# Side-chain replacements in a minibinder against anthranilate synthase component II

The target is aminodeoxychorismate/anthranilate synthase component II from a Flavobacteriales bacterium.

Target sequence: MKVLIIDNFDSFTYNLHHYVREFVEDCVVVRSNQISEVDIKNYDKIILSPGPSLPYNHPVIFDVLKRFSKTKSILGICLGHQAIVEFFDGKLENLQDVKHGISSENQIIEDDSIFQGMSKEFKIAHYHSWVAERHSLPNCLLITSENKDGLIMSVSHQRYDVKGIQFHPESVLTDNGKLIIKNWLFS

Starting minibinder, 66 residues: QNNYNYPGGRTKEEYKVLLQMEHYRAVKFYLEHRIGEPGYEQKYNYVQEQLEYLEDQLLELYEARQ

This is the structural model for those sequences.
């Protein structure tokens, strides 16, 4: 199994890499502005990292989704999740009153392989002022978890192996974040 | 002697660095809602420098495991 992490200029990318490397020897990190240095076809699974700003500032993510969403296993985290939502014609909405560094309760609302062995409720870390808008979420994206305020925290494409999580599994403030990564790797 | 008893199978040193990184991630996110306030760029640059330093320390700790 070969895993590619596309780094969208996130300070925590190598914590993700460390989690993946515990289970998989062949894991490469490439910055999104250096994507031409790798042949994405050679990888089985792709992580789209967190990153600053909004998805429209990261056009490489949309190119990867366009080329590989039907044929590769893709996990989008925070920014990467938001890009997946927009790629499938969902919209994002701005949160007015977001507190930084908050751990909150997440609840699994649909079975998903990434949550195998997880409690139905678990603490998550989130650092975002934008979330997927429920009203505009396309039918092809199933909501798989929500926080206690009803904000969408994870989605899974119903046909393709494409999943998004709004929270940070790489954070020490997220309960069992490493298990989520392991479950995705072997799903 | 390293002890992997901290969350996510981390050593004490790794966990301390990661907690500091979480602190600065929260401060950086707070600053992003206050663009244009006096001293914003200096504060943002300081936070970014701390995150880069801590990321380098974390990578050294991970490499030492090998």
């Amino acid at each position: 199994m070969k895993v590619l992490i596309i780094d969208n200029f996130d300070s925590f990318t190598y914590n993700l890499h460390h989690y993946v490397r515990e289970f998989v020897e062949d894991c490469v990190v490439v910055r999104s502005n250096q994507i031409s240095e790798v042949d994405i076809k050679n990888y089985d699974k792709i992580i789209l990292s967190p990153g600053p700003s909004l998805p429209y500032n990261h056009p490489v993510i949309f190119d990867v989704l366009k080329r590989f969403s039907k044929t590769k296993s893709i996990l989008g985290i925070c920014l990467g999740h938001q890009a997946i939502v927009e790629f499938f014609d969902g919209k994002l909405e701005n949160l007015q009153d977001v507190k930084h560094g908050i751990s909150s309760e997440n609840q699994i609302i649909e079975d998903d392989s990434i949550f195998q062995g997880m409690s139905k409720e678990f603490k998550i870390a989130h650092y975002h002022s934008w979330v997927a808008e429920r009203h505009s979420l396309p039918n092809c994206l199933l909501i798989t978890s929500e926080n206690k305020d009803g904000l969408i925290m994870s989605v899974s494409h119903q046909r393709y192996d494409v999943k998004g999580i709004q929270f940070h599994p790489e954070s020490v403030l997220t309960d069992n974040g490493k298990l989520i990564i392991k479950n995705w790797l072997f799903s | 002697q390293n002890n992997y008893n901290y969350p996510g199978g981390r050593t004490k040193e790794e966990y301390k660095v990661l907690l500091q990184m979480e602190h600065y991630r929260a401060v950086k996110f707070y600053l992003e809602h206050r663009i244009g306030e006096p001293g914003y760029e200096q504060k943002y640059n300081y936070v970014q420098e701390q995150l880069e330093y801590l990321e380098d320390q974390l990578l050294e700790l991970y490499e030492a495991r090998q």

The target's site combines helical residues, including N15, H18 and Y19, with loops around F12, H100, Y127 and E170. The binder meets it with two helices and a loop. All structures and binding effects here come from computation and would need experiments to confirm them.

Each mutant is compared with the parent sequence, meaning the best design so far.

## F to D at position 29

Binder F29, in the first helix, rests against target V98, H100, Y127, H128 and S129. What happens with aspartate here?

Result: The mutant is expected to be a weaker binder, so F29 stays. D29 hydrogen-bonds to target H100 but packs only against Y127. A short, charged side chain probably covers this patch poorly and is costly to withdraw from water.

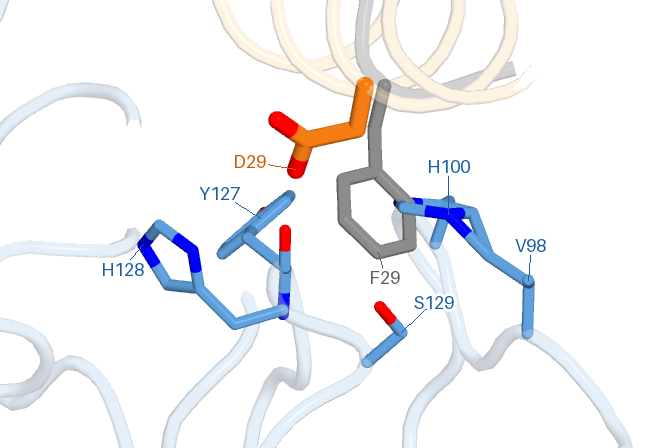
F to D at position 29, with the old side chain gray, the new one orange, and target V98, H100 and Y127 among the blue residues. Throughout, dashed lines are the polar contacts of just the one model drawn; the text goes by what most predictions agree on, which may be fewer bonds.

## Q to E at position 66

The binder's last residue, Q66, has no lasting contact with the target. What does a negative charge do?

Result: Predicted binding is about the same, and Q66 remains. E66 forms a salt bridge with target R21, while binder Y30 loses a backbone hydrogen bond to target H100. A charge pair at a potentially mobile chain end may be worth little.

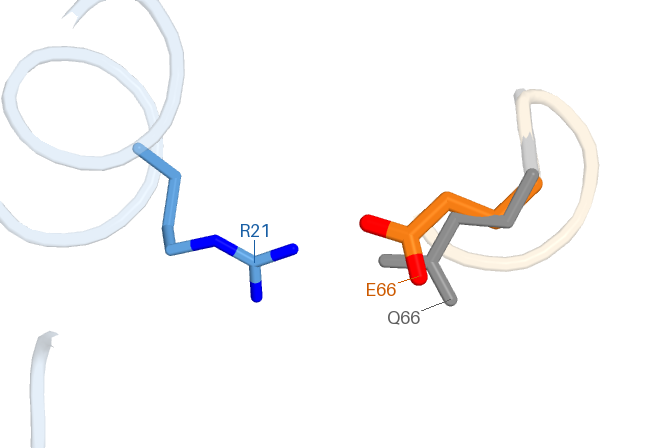
Q to E at position 66, with target R21.

## Y to H at position 30

Binder Y30, in the first helix, meets target H100 through packing and a backbone hydrogen bond. How does histidine compare?

Result: This mutant is expected to be a stronger binder and becomes the parent sequence. H30 has no consistent target contact in this model. Binder E22 gains a hydrogen bond to the backbone of target V172, but binder R25 and F29 lose some packing, so the contacts do not readily explain the gain.

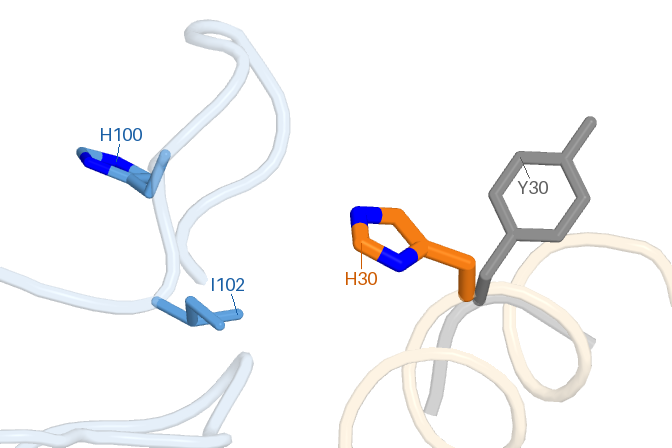
Y to H at position 30, with target H100 and I102.

## H to D at position 30

With binder H30 making no regular contact, what follows from replacing it with aspartate?

Result: A weaker binder is expected, and H30 is kept. D30 only grazes target H100, while binder F29 trades target H128 for H100. Aspartate's low helix propensity may contribute.

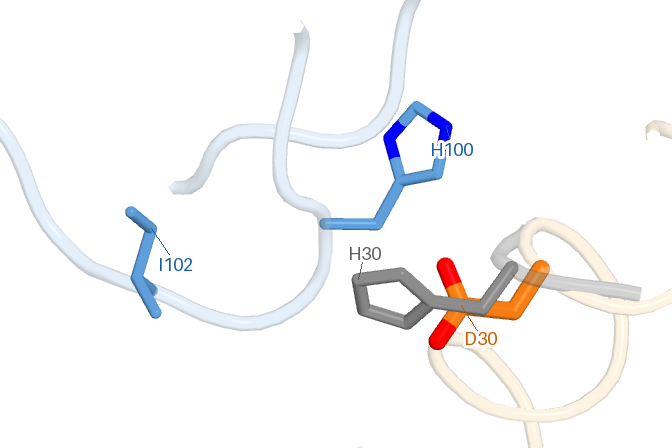
H to D at position 30, with target H100 and I102.

## R to Y at position 10

Binder loop residue R10 hydrogen-bonds to target N15 and H18 and lies against H18 and Y19. How does tyrosine fare?

Result: The mutant is expected to be a comparable binder, so R10 stays. Y10 hydrogen-bonds to target N15 and Y19 and touches Y19 and V172, apparently an even exchange.

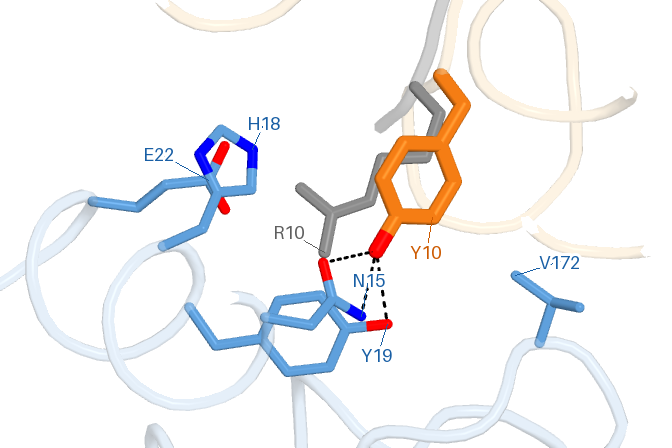
R to Y at position 10, with target N15, H18, Y19 and V172.

## R to Y at position 10 and R to I at position 25

Binder R25, in the first helix, touches target F12 and Y127, hydrogen-bonds to H168 and forms a salt bridge with E170. What if it becomes isoleucine while binder R10, beside target N15, H18 and Y19, becomes tyrosine?

Result: The double mutant is expected to be a far weaker binder and is dropped. Y10 repeats its earlier contacts, while I25 packs against target S11, F12 and Y127 without either polar link. Since Y10 alone changes little, the replacement at 25 is the likely cause.

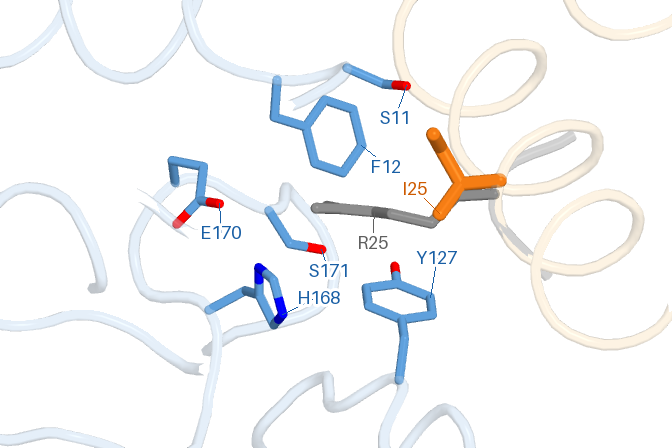
R to I at position 25, with target F12, Y127, H168 and E170.

## E to R at position 55 and Y to F at position 62

In the binder's second helix, E55 brushes target S11 and Y14, while Y62 hydrogen-bonds to target N15 and leans on H18. What do arginine at 55 and phenylalanine at 62 bring?

Result: Together they are expected to make a stronger binder, and both enter the parent sequence. F62 lacks the hydrogen-bonding hydroxyl but packs against target N15 and H18. R55 sits near target R31, a pairing of like charges that would normally repel. Packing may outweigh that cost, but neither replacement can be credited alone.

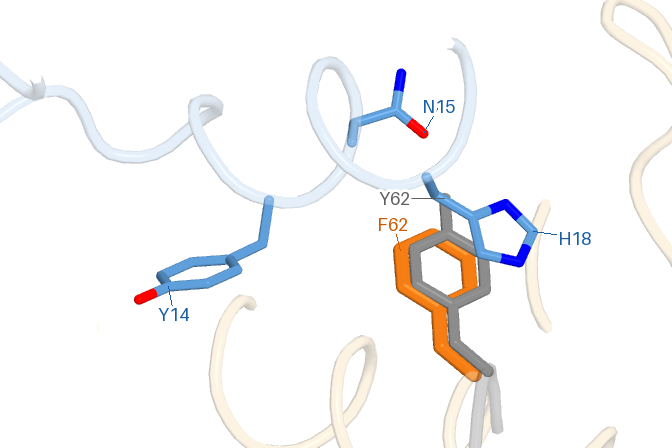
Y to F at position 62, with target Y14, N15 and H18.

## R to H at position 10

In this parent sequence, binder R10 contacts target N15, H18 and Y19 and forms a salt bridge with the target's E22. What is the effect of histidine?

Result: The mutant is expected to be a stronger binder, so H10 is carried forward. It gives up the salt bridge, hydrogen-bonds to target N15 and Y19, and rests on Y19. Its compact polar ring may fit well, though tyrosine bonds to the same partners without a gain, so those bonds are not the whole explanation.

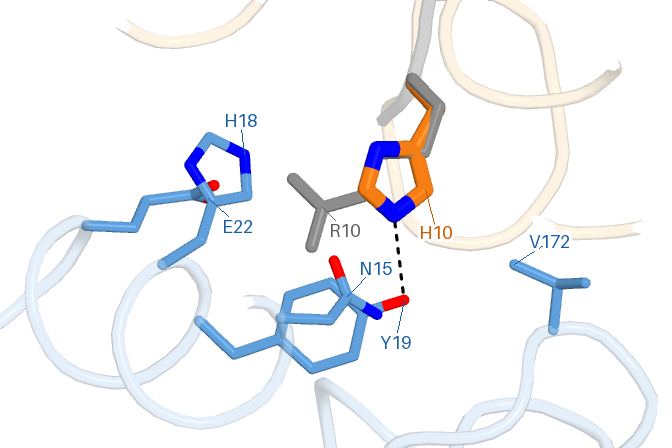
R to H at position 10, with target N15, H18, Y19 and E22.

## H to S at position 10

Binder H10 links target N15 and Y19. What happens when serine takes its place?

Result: Serine is expected to give a weaker binder, and H10 stays. S10 makes no sustained target contact, probably because it is too short to reach those partners.

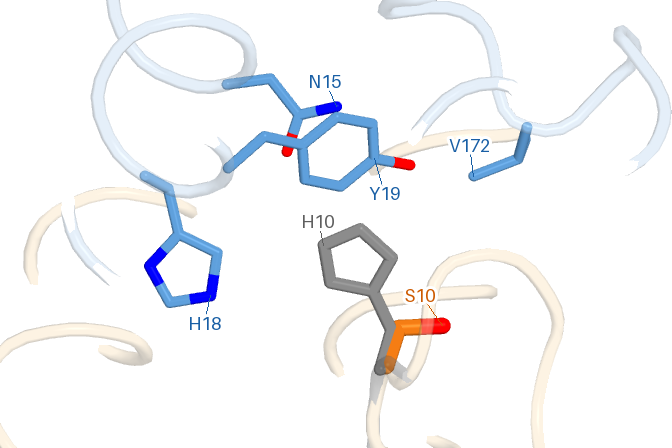
H to S at position 10, with target N15 and Y19.

## M to F at position 21 and F to I at position 29

On the binder's first helix, M21 touches target F12, and F29 now covers target V98, K99, Y127 and H128. How do phenylalanine at 21 and isoleucine at 29 perform?

Result: A much weaker binder is expected, and neither is kept. F21 meets target S11 and F12, while I29 reaches only H100 and Y127. Binder L51 also loses target S11. Crowding at 21 or poorer coverage at 29 could be responsible.

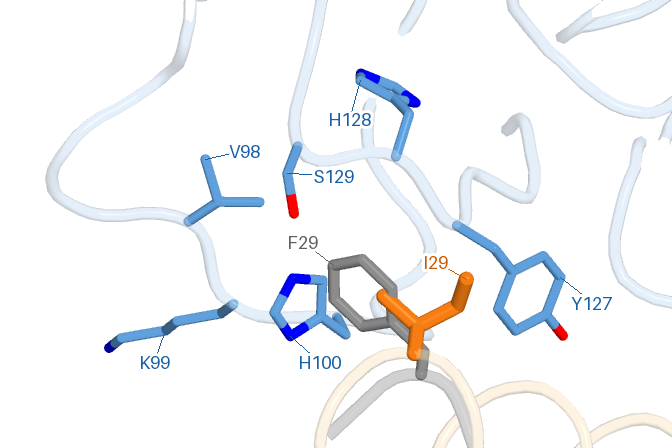
F to I at position 29, with target V98, K99, H100, Y127 and H128.

## F to Q at position 29

What if glutamine replaces binder F29 against target V98, K99, Y127 and H128?

Result: Little change in binding is expected, and the parent sequence stands. Q29 lies against target Y127 and hydrogen-bonds to its backbone. That bond may offset the lost packing without the cost of aspartate's charge.

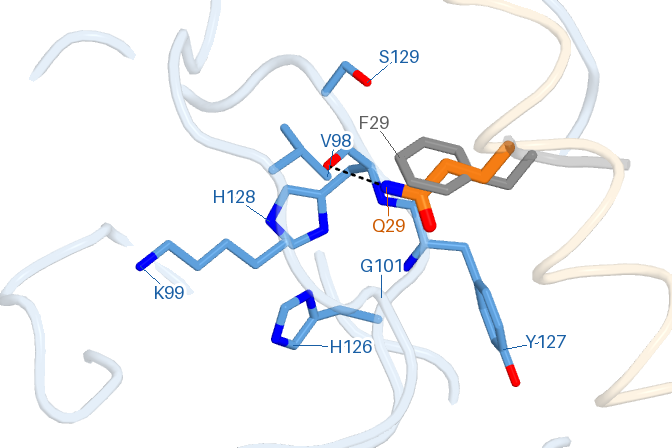
F to Q at position 29, with target V98, Y127 and H128.

## F to L at position 29

How does leucine compare with binder F29 on that same stretch of target V98, K99, Y127 and H128?

Result: This mutant is expected to be a similarly strong binder, and F29 is retained. L29 touches target V98, G101, I102, Y127, H128 and S129. An aromatic ring seems unnecessary here, and touching more residues need not improve the prediction.

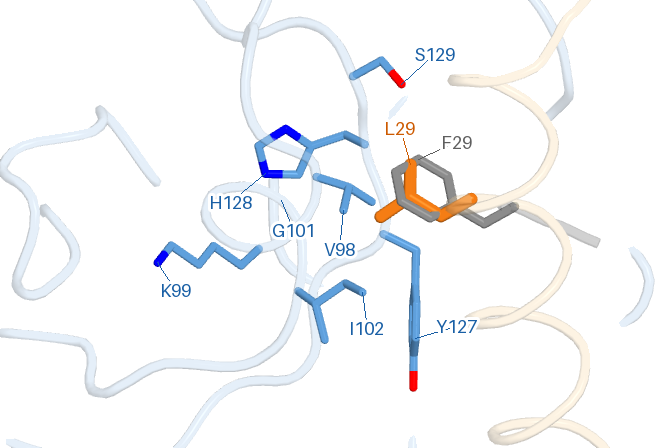
F to L at position 29, with target V98, G101, I102 and Y127.

## M to V at position 21 and R to L at position 25

Binder M21 contacts target F12, while binder R25 engages F12, Y127, H168 and E170. What comes of valine at 21 with leucine at 25?

Result: The mutant is expected to be a far weaker binder and is set aside. V21 still touches target F12, but L25 keeps only Y127. Losing arginine's polar links probably matters, although valine, which is less suited to helices, may share the blame.

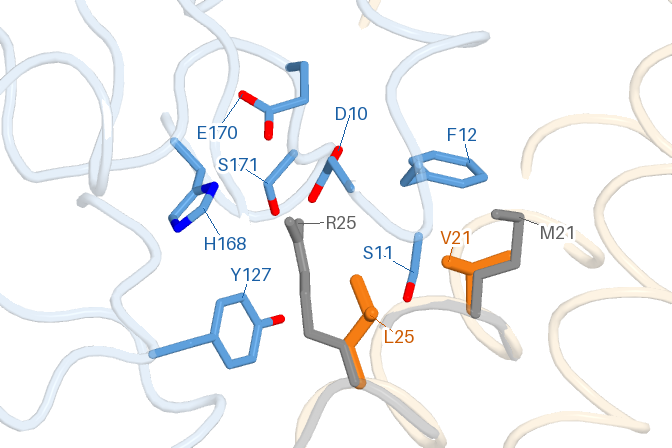
R to L at position 25 and M to V at position 21, with target F12, Y127, H168 and E170.

## H to S at position 10 and R to T at position 25

Binder H10 bonds to target N15 and Y19, and binder R25 to target H168 and E170. What happens with serine at 10 and threonine at 25?

Result: The pair is expected to yield a much weaker binder, leaving the parent sequence unchanged. S10 loses its hold on the target, and T25 retains only packing against F12 and Y127. The drop exceeds that for S10 alone, suggesting that a small polar residue cannot stand in for R25.

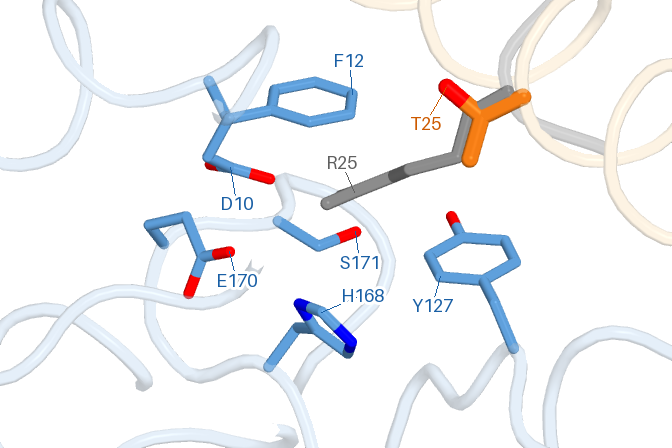
R to T at position 25, with target F12, Y127, H168 and E170.

## R to M at position 25

Binder R25 runs past target F12 and Y127 to reach H168 and E170. How does methionine behave there?

Result: The mutant is expected to be a weaker binder, so R25 remains. M25 preserves packing with target F12 and Y127 but loses H168 and E170. This single replacement points to the value of arginine's charged tip.

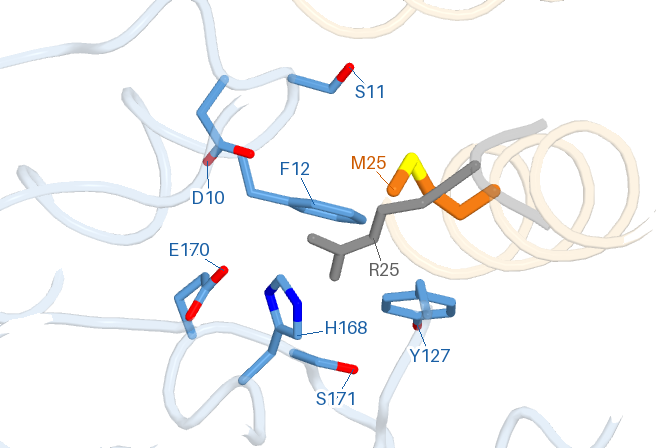
R to M at position 25, with target F12, Y127, H168 and E170.

## H to F at position 10

Binder H10 hydrogen-bonds to target N15 and Y19. What does a phenylalanine ring do instead?

Result: A weaker binder is expected, and H10 is kept. F10 lies against target H18, Y19 and V172 without hydrogen bonds, and binder L18 and F62 lose some packing. Nonpolar contact alone seems unable to match histidine.

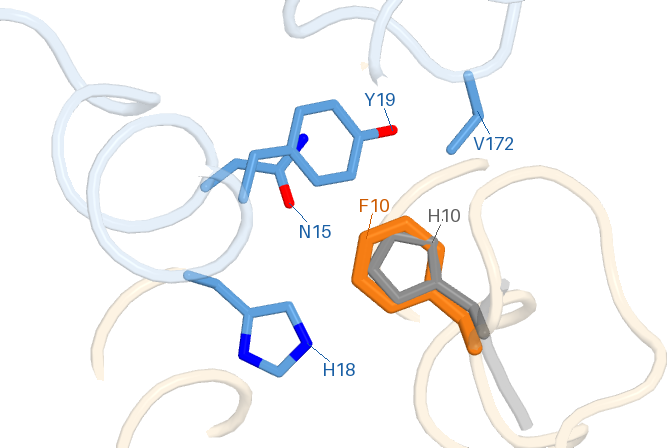
H to F at position 10, with target N15, H18, Y19 and V172.

## The final design

The best design carries H10, H30, R55 and F62 and is expected to be a far stronger binder than the starting one, with a confidently predicted interface.

Final sequence: QNNYNYPGGHTKEEYKVLLQMEHYRAVKFHLEHRIGEPGYEQKYNYVQEQLEYLRDQLLELFEARQ

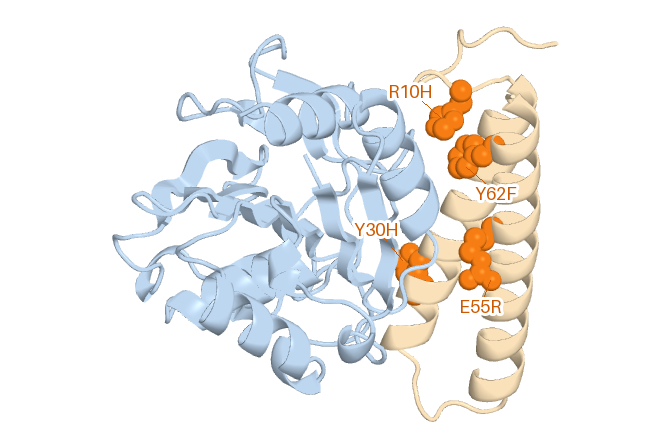
The final complex, with the target pale blue, the binder pale orange and side chains that differ from the start as orange spheres.

## What does this target want from a binder?

The predictions favor arginine at binder position 25, where it packs against target F12 and Y127 and bonds to H168 and E170. At position 10 they favor histidine, joining target N15 and Y19. Position 29 accepts phenylalanine, leucine or glutamine. Histidine is preferred at 30, where it touches target V98 and H100 in the final model, and binder R55 and F62 are supported only as a pair.

Binder E22 hydrogen-bonds to target Y127 and S171, and binder Y15 and L18 cover target V172, though no mutant tests these positions.

The predictions argue against removing the arginine at 25, placing aspartate at 29 or 30, using serine or phenylalanine at 10, and combining F21 with I29.